# Designing a minibinder around an arginine in a DUF951 protein

An arginine in a loop of the target, a DUF951 domain-containing protein from Aminiphilus, offers a binder several things at once: a charged tip, a long stem to pack against, and a backbone that can form hydrogen bonds. Here an 87-residue minibinder meets that site, and each mutant is built on the running best and compared with it. All structures and effects on binding are computed, not measured, and may be mistaken.

Target sequence: MSAKMGYYRNPIEPGTLLELKKKHPCGSRIWEVVRVGVLIRVRCRVCGRCLDMEPLALRSAVLGEAEK

Starting binder sequence: SSIYEKADAIRDFMARNPYNVDPDRTIEDFRKIVEEIESIDEVKLLLQMVFEYRFEFHRDGKLTKKVKEVLNAMIDLLEEALKRLEQ

Computed backbone of the complex, before any changes:
């Protein structure tokens, strides 16, 4: 229950592993950045499903960097 | 002033200031720009610009400690503006 407005600040590039706030139906929160452009494509580390997200939306959804 | 004028001011600021300027003065000048913003969309556009600059500096090997401090302070100010505008 936090009103904190925080954006993940580190550079996002292909290969970056991010833990996101929303959980994929497969049970994983770990996503790999696949492509960076107008939208950022992330791929679920467990099942491989991809999402395209706006950069600021992605940054607000990040809990932190994930370990390799 | 329009969002394009604010964006141009930041672009010009970043081109000159992170390399050669007093971080405290840079941050204070940016604070004055941000205090004039009344649109959440304008704040988000400027956030995107700052993150793009951070990536460019990282890619080019120029993301020094001083540049990080300035960029992080700019992000802090923009987040404060979002908080103010969203209440």
């Amino acid at each position: 229950m936090s009103a904190k407005m925080g954006y993940y600040r580190n550079p996002i590039e292909p290969g970056t592993l991010l833990e996101l706030k929303k959980k994929h139906p497969c049970g994983s929160r770990i996503w790999e950045v696949v492509r960076v452009g107008v939208l950022i494509r992330v791929r679920c580390r467990v099942c491989g499903r991809c999402l395209d997200m706006e950069p600021l939306a992605l940054r607000s959804a990040v809990l932190g960097e994930a370990e390799k | 002033s329009s969002i394009y004028e604010k964006a141009d001011a930041i672009r010009d600021f970043m081109a000159r200031n992170p390399y050669n300027v007093d971080p405290d003065r840079t941050i204070e000048d940016f604070r004055k720009i941000v205090e004039e913003i009344e649109s959440i969309d304008e704040v988000k556009l400027l956030l995107q610009m700052v993150f793009e600059y951070r990536f460019e500096f990282h890619r080019d090997g120029k993301l020094t400690k001083k540049v990080k401090e300035v960029l992080n302070a700019m992000i802090d100010l923009l987040e404060e503006a979002l908080k103010r505008l969203e209440q």

At the start, Asn72, Ile75, Asp76 and Glu79 of the binder's fourth helix gather around target Arg9. On the binder's third helix, Lys44, Leu47 and Phe51 lie against target Leu56, with Leu47 and Phe51 also reaching target Tyr7. Farther along, binder His58 meets target Pro11 and Glu13.

## Around target Arg9, Tyr7 and Leu56

Due to the mutation of binder glutamate 79 to glutamine, the predicted interaction is undermined. Glu79 forms a salt bridge with target Arg9, rests against target Tyr7 and hydrogen-bonds to that tyrosine's backbone. Glutamine is similar in shape but neutral, which suggests that the charge matters. The mutant cannot be placed reliably on the target, so its contacts are unknown.

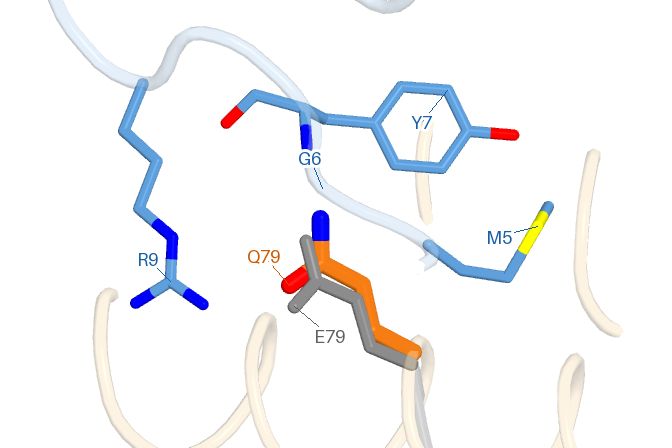
Binder glutamate 79 (gray) to glutamine (orange), overlaid on the earlier pose, with target Met5, Gly6, Tyr7 and Arg9 in blue. Throughout, dashed lines are the polar contacts of just the one model drawn; a bond that most other predictions lack is treated as absent in the text.

Think of binder glutamate 79 to leucine as a downgrade to predicted binding. No dependable complex emerges. Leucine could in principle lie against target Tyr7, but its side chain offers neither a salt bridge nor a hydrogen bond. Both replacements point to a need for the carboxylate, and Glu79 stays.

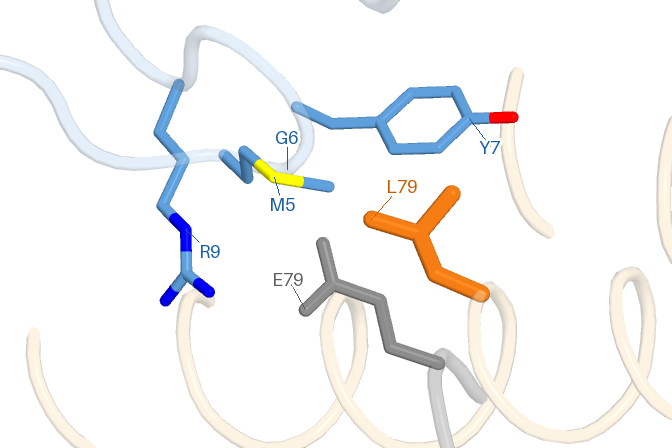
Binder glutamate 79 to leucine, beside target Met5, Gly6, Tyr7 and Arg9.

Relative to the running best, combining binder glutamine 48 to asparagine, isoleucine 75 to tryptophan and leucine 82 to methionine weakens the modelled association. Originally, Gln48 grazes target Pro55 and Leu56, Ile75 leans on target Arg9, and Leu82 meets target Tyr7. The mutant's placement is uncertain, and this result cannot single out any one mutation.

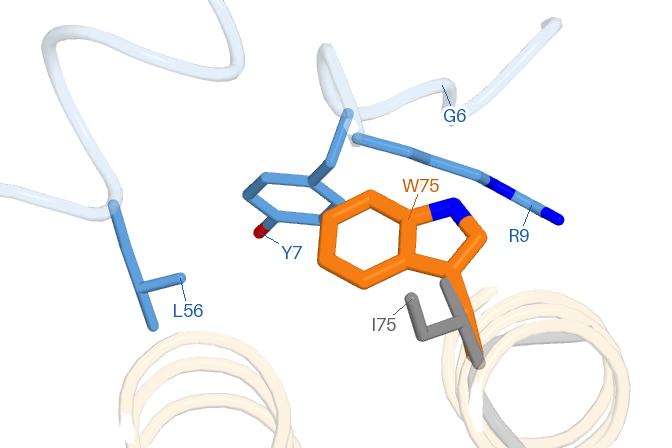
Binder isoleucine 75 to tryptophan from the triple mutant, overlaid on the earlier pose, with target Gly6, Tyr7, Arg9 and Leu56.

As a result of binder isoleucine 75 to tryptophan alone, computed affinity decreases. This mutation is thus enough to do harm, though that does not clear its earlier companions. There is no trustworthy structure to inspect, but the bulky indole may not fit where isoleucine lies against target Arg9. Ile75 is retained.

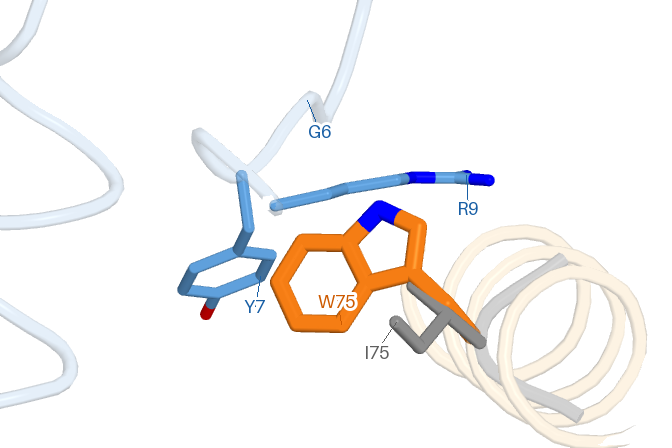
Binder isoleucine 75 to tryptophan, overlaid on the earlier pose, with target Gly6, Tyr7 and Arg9.

If the binder takes on asparagine 72 to serine, its engagement with the target is expected to be impaired. Asn72 hydrogen-bonds to target Arg9 through its own backbone, which serine also has, yet the mutant finds no well-defined position. That contact does not explain the loss.

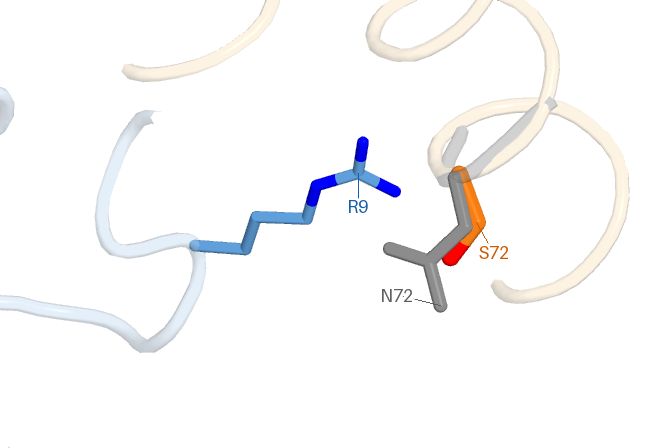
Binder asparagine 72 to serine, overlaid on the earlier pose, with target Arg9.

For the mutant with binder glutamine 48 to serine, the interface is predicted to bind about as well as before. Glutamine only brushes target Pro55 and Leu56, and serine just brushes Leu56, so little seems to be at stake in this exchange. The starting design remains the running best.

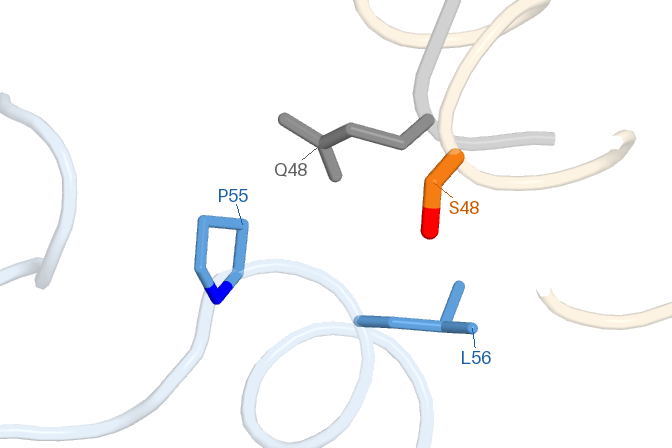
Binder glutamine 48 to serine, near target Pro55 and Leu56.

Due to binder asparagine 72 to glutamine, the modelled interaction is undermined. Glutamine keeps the amide but carries it one carbon farther out, and the complex is too uncertain to show whether the backbone bond to target Arg9 survives. Together with serine, this hints that both the amide and its reach matter. Asn72 stays.

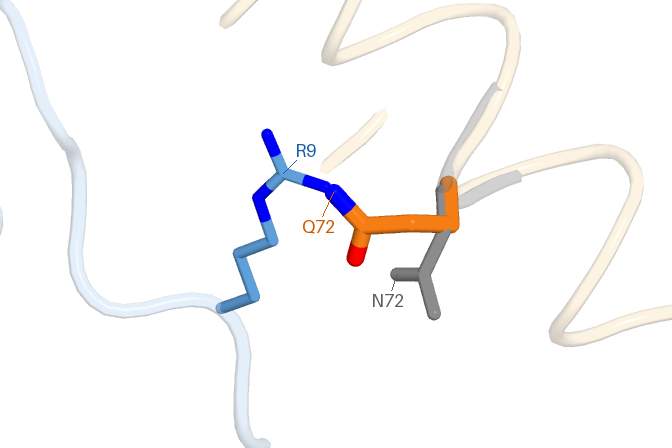
Binder asparagine 72 to glutamine, overlaid on the earlier pose, with target Arg9.

## The third helix beside target Pro11 and Ile12

Think of binder phenylalanine 55 to glutamine as an upgrade to predicted binding. The phenyl ring merely skims target Pro11, Ile12 and Glu13. Glutamine settles against Pro11 and Ile12 and hydrogen-bonds to the Ile12 backbone. Loops often leave backbone groups available, so a flexible amide probably suits this spot better than a nonpolar ring. This mutant becomes the running best.

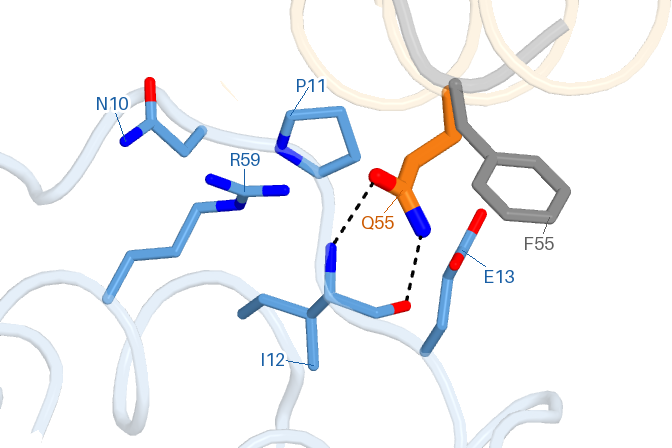
Binder phenylalanine 55 to glutamine, with target Asn10, Pro11, Ile12, Glu13 and Arg59.

Relative to the running best, binder glutamine 55 to isoleucine weakens the computed association. Isoleucine still touches target Pro11 but gives up both the packing and the hydrogen bond at target Ile12. Nonpolar contact alone appears insufficient here, and Gln55 is kept.

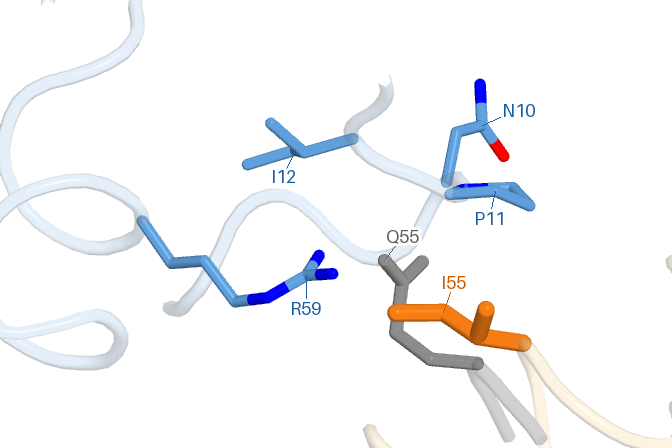
Binder glutamine 55 to isoleucine, with target Asn10, Pro11, Ile12 and Arg59.

As a result of binder arginine 54 to isoleucine, predicted affinity increases greatly. Arg54 hydrogen-bonds to the backbone of target Arg9, whereas Ile54 sits against target Pro11. Binder Leu63 now reaches Pro11 too, while binder Gln55 stops packing against target Ile12. A compact hydrocarbon plausibly suits the proline ring, and removing a positive charge near Arg9 may also help. Giving up a hydrogen bond can evidently be a good trade, and Ile54 is carried forward.

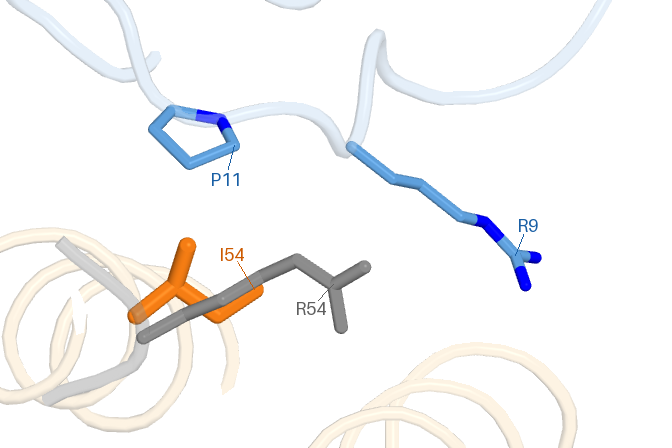
Binder arginine 54 to isoleucine, with target Arg9 and Pro11.

If the binder takes on glutamine 55 to aspartate, its engagement is predicted to be impaired. In the running best, Gln55 hydrogen-bonds to target Arg59 as well as the target Ile12 backbone. Aspartate keeps the backbone bond and forms a salt bridge with Arg59, while binder His58 loses its packing against target Glu13. These contacts do not clearly account for the decline. Perhaps stripping water from the carboxylate costs more than the bridge repays. Gln55 stays.

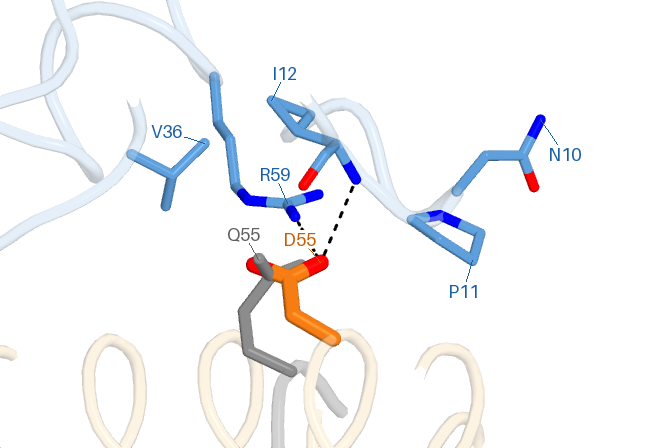
Binder glutamine 55 to aspartate, with target Asn10, Pro11, Ile12, Val36 and Arg59.

## Behind the contact surface

For the mutant combining binder threonine 26 to serine, isoleucine 37 to valine and arginine 59 to proline, the interface is predicted to bind better. These positions lie in the second helix, a loop and the third helix, respectively, and none makes lasting contact with the target before or after. Elsewhere, binder Gln55 regains its packing against target Ile12, and binder Asn72 adds a hydrogen bond to target Arg9. Packing is lost between binder His58 and target Glu13, and between binder Leu63 and target Pro11. The benefit is presumably indirect and cannot be assigned to any one mutation. All three enter the running best.

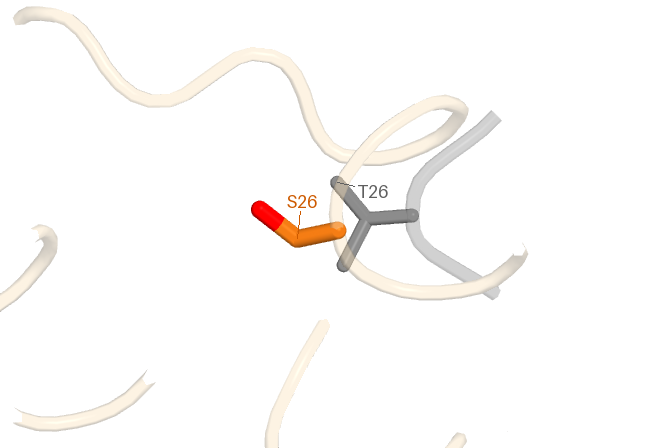
Binder threonine 26 to serine, with no target residue near enough to draw.

## Across the site, from target Tyr7 to Ile12

Due to binder asparagine 72 to glutamine, now on this updated background, the predicted interaction is severely undermined. Asn72 here bonds to target Arg9 through its side chain as well as its backbone. The longer glutamine may misplace the amide, although the mutant yields no reliable arrangement to confirm this. Asn72 is retained.

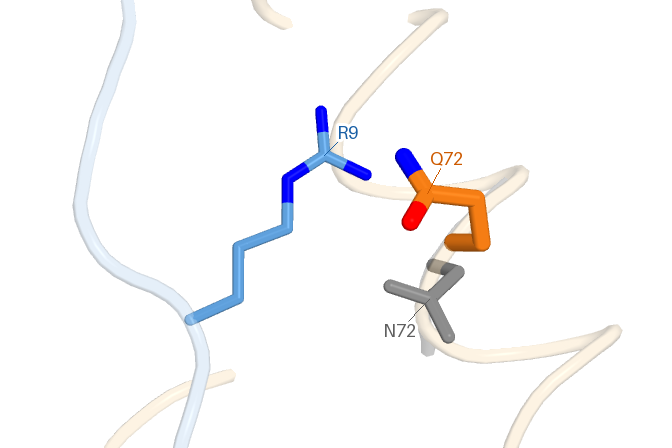
Binder asparagine 72 to glutamine, overlaid on the pose of the running best, with target Arg9.

Think of binder leucine 47 to phenylalanine as a major downgrade to modelled binding. Leu47 nestles against both target Tyr7 and Leu56, and the mutant has no credible placement. Both side chains are hydrophobic, so the likely difficulty is the size and rigidity of the ring. Leu47 stays.

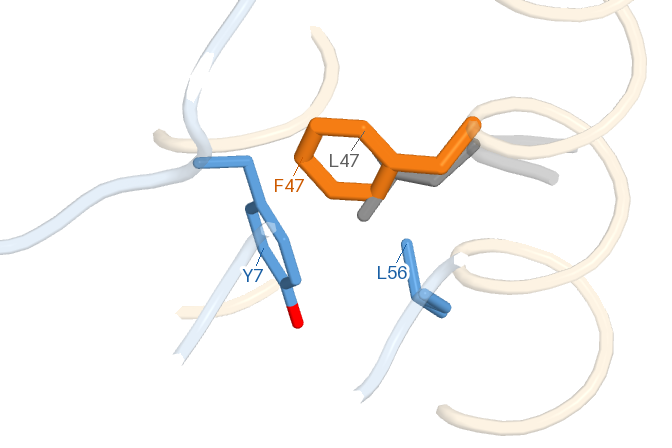
Binder leucine 47 to phenylalanine, overlaid on the earlier pose, with target Tyr7 and Leu56.

Relative to the running best, combining binder phenylalanine 51 to tryptophan, isoleucine 75 to glutamine and leucine 82 to phenylalanine sharply weakens the predicted association. Phe51 spans target Tyr7, Arg9, Leu56 and Arg59, Ile75 rests on Arg9, and Leu82 now only grazes Tyr7. Crowding by larger rings or loss of nonpolar packing could be responsible, but the mutant's contacts are unresolved and the causes cannot be separated. None of these mutations is kept.

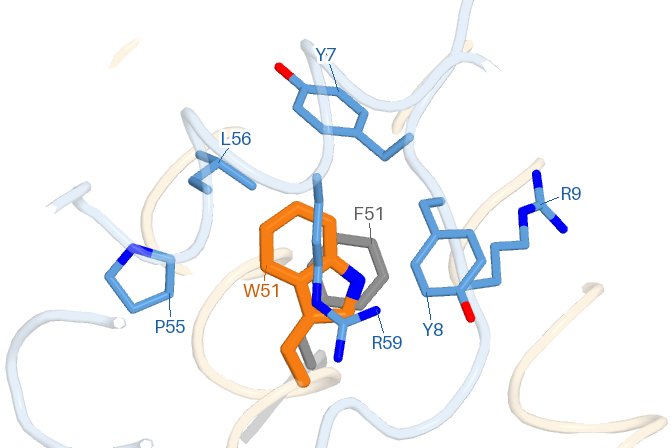
Binder phenylalanine 51 to tryptophan from the triple mutant, overlaid on the earlier pose, with target Tyr7, Tyr8, Arg9, Pro55, Leu56 and Arg59.

As a result of binder glutamine 55 to tyrosine, computed affinity decreases steeply. Tyrosine lies against target Val36, abandoning the hydrogen bonds to target Ile12 and Arg59 and the packing against Ile12. Binder Phe51 also loses its packing against target Arg9. The ring seems unable to put a polar group where glutamine does, so Gln55 remains.

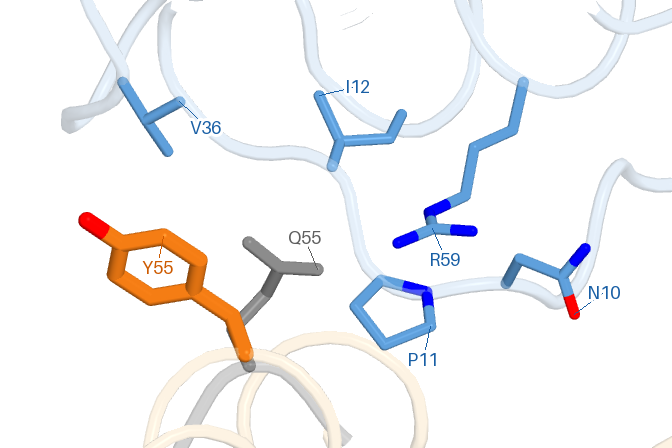
Binder glutamine 55 to tyrosine, with target Asn10, Pro11, Ile12, Val36 and Arg59.

## The interface as a whole

The overall best carries threonine 26 to serine, isoleucine 37 to valine, arginine 54 to isoleucine, phenylalanine 55 to glutamine and arginine 59 to proline. It is predicted to bind far better than the starting design, and its interface is modelled with confidence.

Final binder sequence: SSIYEKADAIRDFMARNPYNVDPDRSIEDFRKIVEEVESIDEVKLLLQMVFEYIQEFHPDGKLTKKVKEVLNAMIDLLEEALKRLEQ

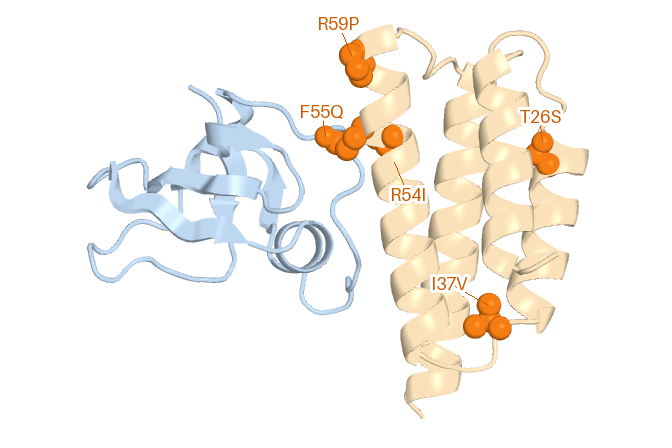
The final complex, with the target in pale blue, the binder in pale orange and side chains that differ from the start as orange spheres.

The predictions favor surrounding target Arg9 with acidic side chains at binder positions 76 and 79, asparagine at 72 and isoleucine at 75. They favor covering target Tyr7 and Leu56 with binder Leu47 and Phe51, with Lys44 alongside. Along target Pro11 to Glu13, they prefer a compact hydrophobic residue at binder position 54 and a neutral, hydrogen-bonding glutamine at 55, next to the retained His58. Binder Lys44, His58 and Asp76 are never mutated, so their roles rest on modelled contacts alone.

In the binder, the predictions argue against removing the charge at 79, shortening or lengthening Asn72, placing bulky rings at 47 or 75, keeping arginine at 54, or putting an aromatic, purely hydrophobic or acidic side chain at 55.